# Minibinder substitutions against a DUF4197 domain-containing protein

The target is a DUF4197 domain-containing protein from Gammaproteobacteria.

Target sequence: MRRRLISFIASGALAAAATTAGAQSLGDRFKQFVGGLDGGDASAQQLPESEVVSGLRSALADGASAAVTQLGQTDGFWGNAARRIPLPGWMGQASSALRGAGFGDQLDSFQLSMNRAAEQATAEAGPIVRETINNMSVRDAYDILQGSDTAATEYLRKQAGDDLAAKFEPIITNTTAQSQAVSRYEALTSRAKPMLAFVPGMNLDVNDYVTQQALDGLFAVIGQQEQKIRANPAAAGSAIAKKVFSTVSR

Starting binder: SIRELEDAVILIIIAIFVLKHMVKHLEEKVKRGENVEENKRAIKILKSIIKILEKILKEKVKEYRKAQ

All structures and binding effects here are computed predictions, not measurements.

## I10D and I13K

In the binder's first helix, Ile10 rests against target Phe103 and Leu188, and Ile13 against target Ala97 and Leu98. Replacing them with Asp and Lys weakens the modelled interaction, so the starting design remains the baseline. The mutant has no reliable pose, probably because charges are costly to bury against nonpolar side chains.

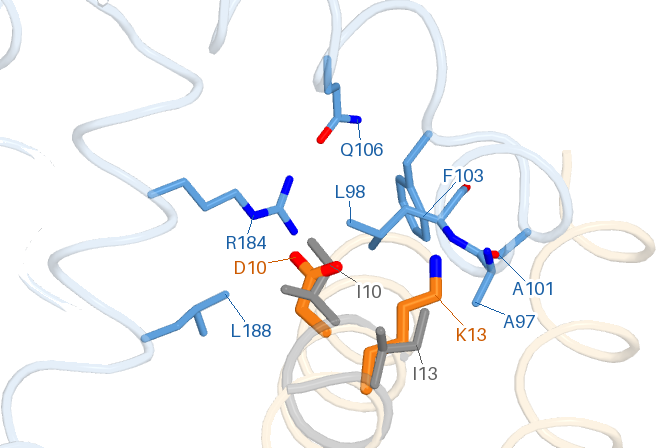
I10D and I13K overlaid on the baseline pose near Leu98, Phe103 and Leu188, with old side chains gray, new ones orange and target residues blue. Throughout, dashed lines are the polar contacts of just the one model drawn; only those that persist from model to model count as bonds in the text.

## L11F and I13F

Binder Leu11 touches target Leu188, while Ile13 covers target Ala97 and Leu98. With Phe at both positions, the modelled interaction hardly changes, and the baseline stays. Phe11 lies against target Arg191 and Phe13 adds target Ala94, but binder Phe17 loses Gln93 and Ala94, so gains and losses may cancel.

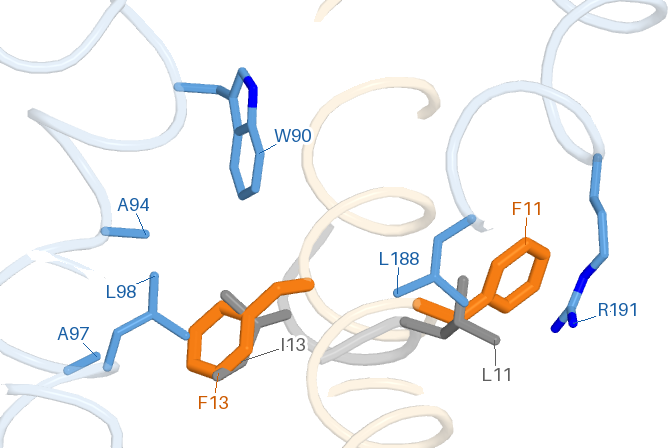
L11F and I13F beside target Ala94, Ala97, Leu98, Leu188 and Arg191.

## H25F and V61I

Binder His25 contacts target Pro200, and Val61, in the second helix, contacts target Ala101. The mutant's modelled interaction is about as strong as before, and neither substitution is kept. Both new side chains hold the same partners, so their extra bulk apparently adds little.

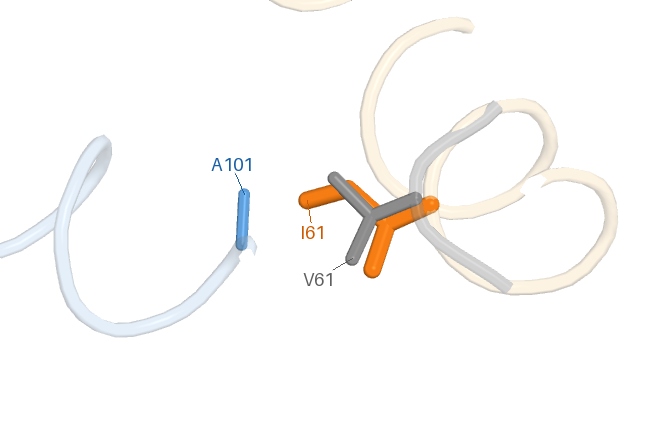
V61I beside target Ala101.

## M22W and Y64K

Binder Met22 only grazes target Phe198 and Val199, while Tyr64 leans on target Phe103. The modelled interaction becomes much stronger, making this mutant the baseline. Trp22 settles against Val199, and Lys64 keeps Phe103 while hydrogen bonding to the target's Ala101 backbone. Lysine may suit this loop edge by pairing a nonpolar stem with a polar tip, though either substitution could contribute.

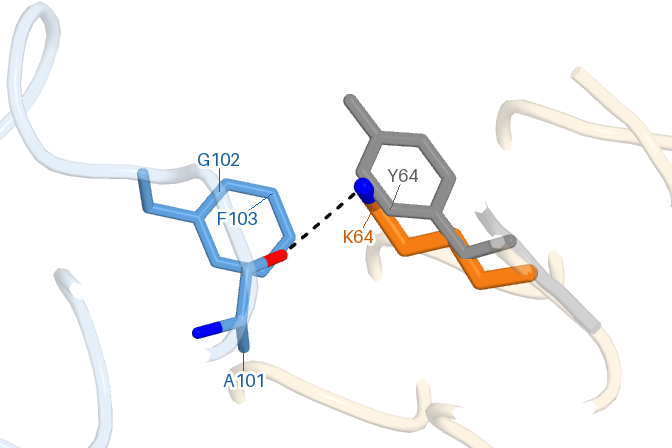
Y64K beside target Ala101, Gly102 and Phe103.

## R3E and W22M

Binder Arg3 lies against the similarly charged target Arg184, and Trp22, here returned to Met, touches target Val199. The modelled interaction strengthens, and both substitutions enter the baseline. Glu3 makes little contact with Arg184, while Met22 now meets target Phe198. Relief of charge repulsion is a plausible reason, and Trp22 appears dispensable.

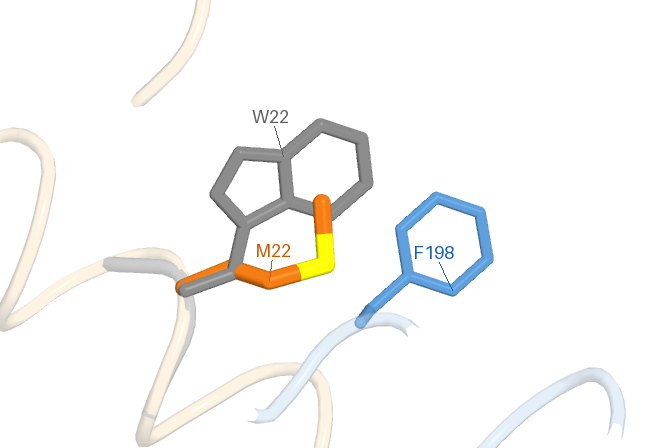
W22M beside target Phe198, with the previous binder overlaid on the new pose.

## E6V and D7S

Binder Glu6 and Asp7 both form salt bridges with target Arg184, and Asp7 with Arg191 too. They also touch target Phe103 and Leu188, respectively. Substituting both leaves the modelled interaction far weaker, and the mutant is dropped. It has no dependable pose, likely because neither Val nor Ser can balance the arginines' charge.

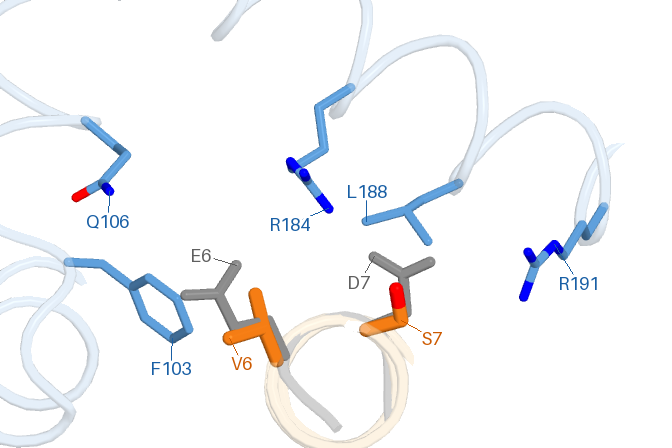
E6V and D7S near target Phe103, Arg184, Leu188 and Arg191.

## I14M and F17H

In the current baseline, binder Ile14 contacts target Trp90, Ala192 and Leu196, while Phe17 spans target Trp90, Gln93, Leu196, Val199 and Met202. The modelled interaction gets weaker, so the baseline holds. Met14 keeps its partners and adds target Met195, but His17 retains only Gln93. The polar ring is the likelier cause, since it leaves a hydrophobic patch uncovered.

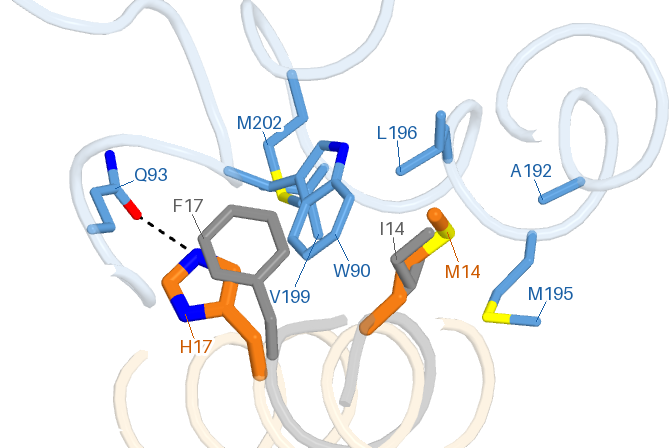
F17H and I14M among target Trp90, Gln93, Met195, Leu196 and Met202.

## I14K and R65E

Binder Ile14 sits among target Trp90, Ala192 and Leu196, and Arg65 hydrogen bonds to the target's Gly100 backbone. A much weaker modelled interaction rules this mutant out. No convincing pose emerges. Lys14 would put a charge in nonpolar surroundings and Glu65 cannot donate the hydrogen bond, so both may contribute.

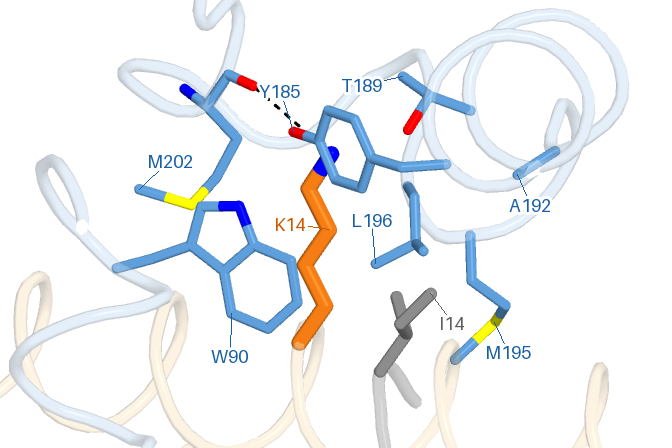
I14K near target Trp90, Ala192, Met195 and Leu196.

## I13F and F17V

Binder Ile13 touches target Ala97 and Leu98, and Phe17 covers the patch from target Trp90 to Met202. The modelled interaction weakens sharply, and the baseline is retained. Phe13 adds target Ala101, whereas Val17 reaches only Met202. Since I13F was tolerated alongside L11F, the short valine is the stronger suspect.

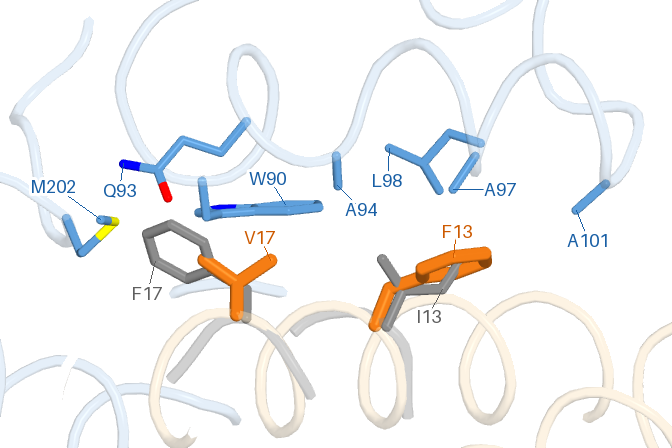
F17V and I13F near target Trp90, Ala97, Leu98, Ala101 and Met202.

## E6S and I13K

Binder Glu6 touches target Phe103 and pairs with Arg184, while Ile13 lies on target Ala97 and Leu98. This mutant is far weaker in its modelled interaction and is set aside. As with the earlier Lys13 mutant, the pose is uncertain. A buried charge and a lost salt bridge are both plausible causes.

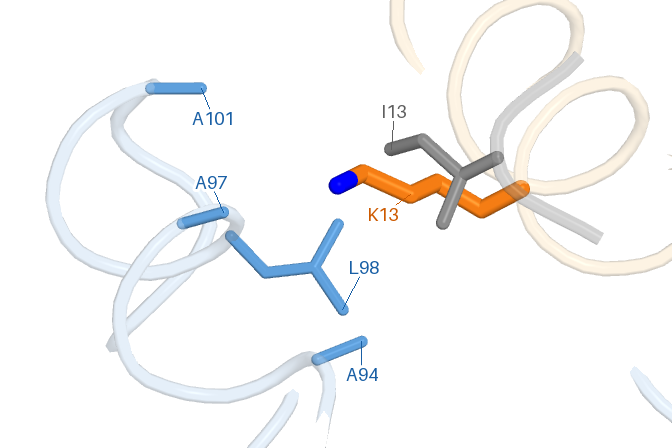
I13K near target Ala94, Ala97, Leu98 and Ala101.

## F17L and H25S

Binder Phe17 contacts target Trp90, Gln93, Leu196, Val199 and Met202, while His25 now has no stable partner. Here the modelled interaction gets stronger, and the mutant becomes the baseline. Leu17 keeps Trp90, Gln93 and Met202, Ser25 makes no lasting contact, and binder His21 gains a hydrogen bond to Gln93. Leucine may cover enough of the patch while leaving His21 room, although its effect is not separated from that of H25S.

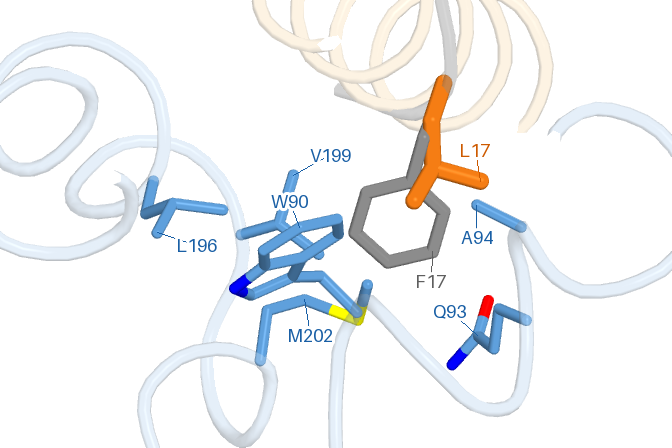
F17L among target Trp90, Gln93, Leu196, Val199 and Met202.

## I10W and A15L

Binder Ile10 now nestles among target Trp90, Leu98, Phe103 and Leu188, and Ala15 touches target Met195. Enlarging both makes the modelled interaction much weaker, so neither is adopted. Leu15 keeps Met195, but Trp10 loses Trp90. Binder Leu11 and Ile14 also lose target Ala192, suggesting that the added bulk pushes the helix out of place.

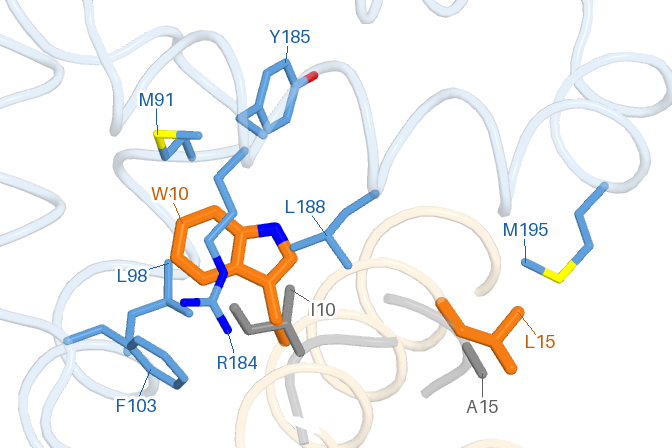
I10W and A15L near target Leu98, Phe103, Leu188 and Met195.

## V9I and L26S

Binder Val9 touches target Phe103, while Leu26 has no regular partner. The modelled interaction stays about level, as does the choice of baseline. Ile9 keeps Phe103. Binder Lys64 and Arg65 lose their hydrogen bonds to the target backbone, which suggests those bonds are not essential.

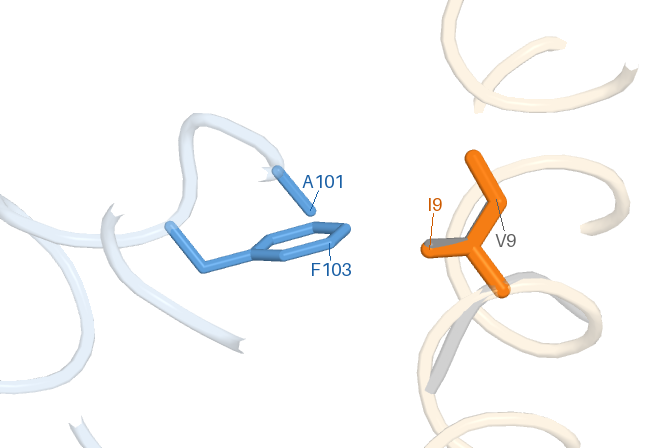
V9I beside target Ala101 and Phe103.

## I10R and R65K

Binder Ile10 occupies the pocket of target Trp90, Leu98, Phe103 and Leu188, and Arg65 bonds to the target's Gly100 backbone. The modelled interaction drops steeply, and the mutant is discarded. Arg10 loses Trp90 and Leu98, hydrogen bonds to target Gln106 and approaches the positive Arg184, while Lys65 scarcely reaches Gly100. Poorer packing and repulsion probably outweigh a new salt bridge from binder Glu3 to Arg184.

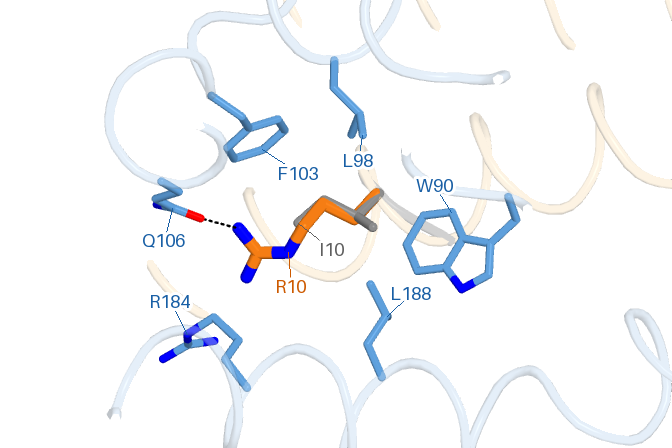
I10R near target Trp90, Leu98, Phe103, Gln106 and Arg184.

## V9I and L46M

Binder Val9 rests on target Phe103, and Leu46, in the second helix, makes no consistent target contact. There is no appreciable change in the modelled interaction, and the baseline stands. Ile9 finds no new partner and Met46 stays uninvolved, while binder Lys64 again loses its hydrogen bond.

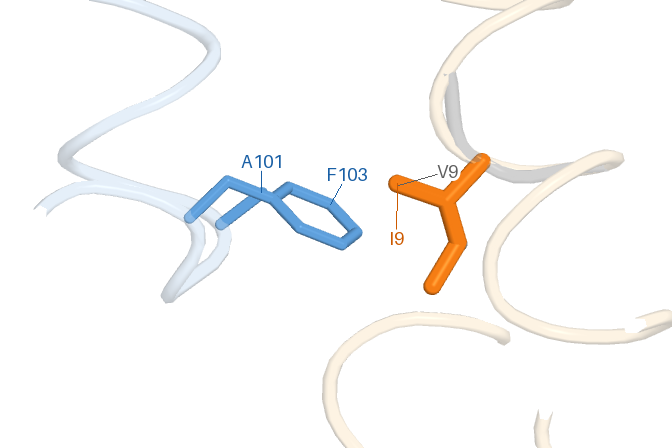
V9I next to target Ala101 and Phe103.

## V9I and K31R

Binder Val9 meets target Phe103, whereas Lys31 has no steady contact. The mutant roughly matches the baseline's modelled interaction and does not replace it. Ile9 holds Phe103 and Arg31 engages nothing. Binder Leu11 loses target Ala192 and Lys64 its hydrogen bond, at no evident cost.

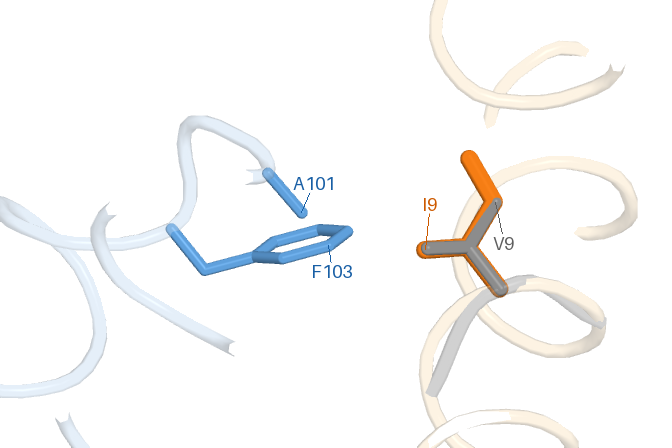
V9I with target Ala101 and Phe103.

## V9I and K58R

Binder Val9 contacts target Phe103, and Lys58 lacks a lasting partner. The modelled interaction is essentially unchanged, so the baseline continues. Arg58 adds no contact, and Lys64 loses its hydrogen bond, as in every Ile9 mutant. Valine seems sufficient to cover Phe103.

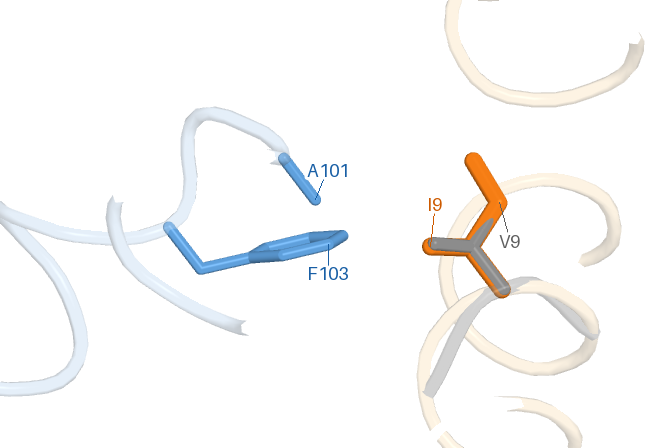
V9I near target Ala101 and Phe103.

## L17V and R65K

Binder Leu17 touches target Trp90, Gln93 and Met202, and Arg65 bonds to the target's Gly100 backbone. With these substitutions the modelled interaction weakens, and they are not kept. Val17 trades Trp90 and Gln93 for target Ala94, and Lys65 loses steady contact. Valine again looks too short, though Lys65 may share the cost.

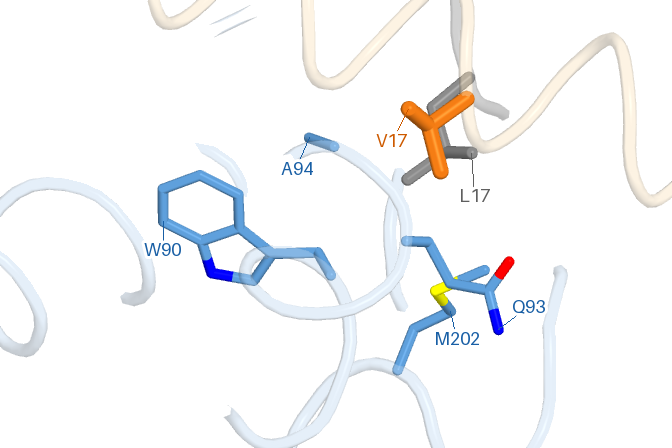
L17V among target Trp90, Gln93, Ala94 and Met202.

## Final design

The best design carries R3E, F17L, H25S and Y64K. Its modelled interaction is far stronger than the starting binder's, and its interface is predicted with confidence.

Final binder: SIEELEDAVILIIIAILVLKHMVKSLEEKVKRGENVEENKRAIKILKSIIKILEKILKEKVKEKRKAQ

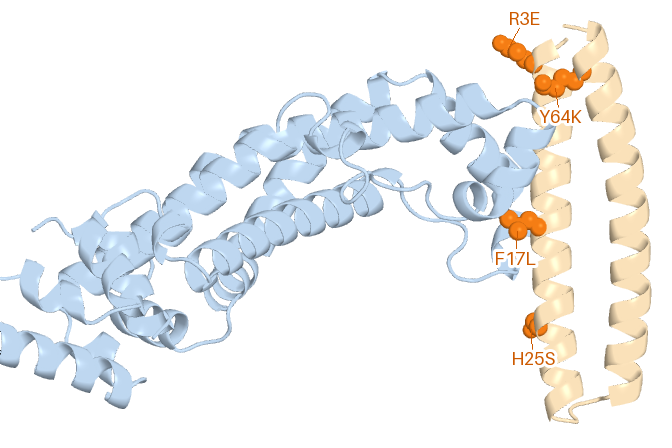
The final complex, with the target pale blue, the binder pale orange and side chains that differ from the start as orange spheres.

## What the predictions favor

Because substitutions came in pairs, these preferences are inferences. The predictions favor a hydrophobic face on the binder's first helix, with Ile10, Ile13 and Ile14 against target Trp90, Leu98, Phe103 and their neighbours. Leu11, Ala15, Val18 and Met22 extend it along target Leu188 to Phe198. Binder position 17 does best with Leu, beside a His21 that hydrogen bonds to target Gln93.

Target Arg184 and Arg191 call for acidic partners at binder positions 6 and 7, and Glu appears preferable to Arg at position 3. On the second helix, Val61, Lys64 and Arg65 meet target Gly100 to Phe103, although their hydrogen bonds seem optional.

Extra bulk at binder positions 9 and 61 brings no predicted gain. The models argue against charges at 10, 13 or 14, enlarging 10 and 15 together, Val or His at 17, and removing the acids at 6 and 7.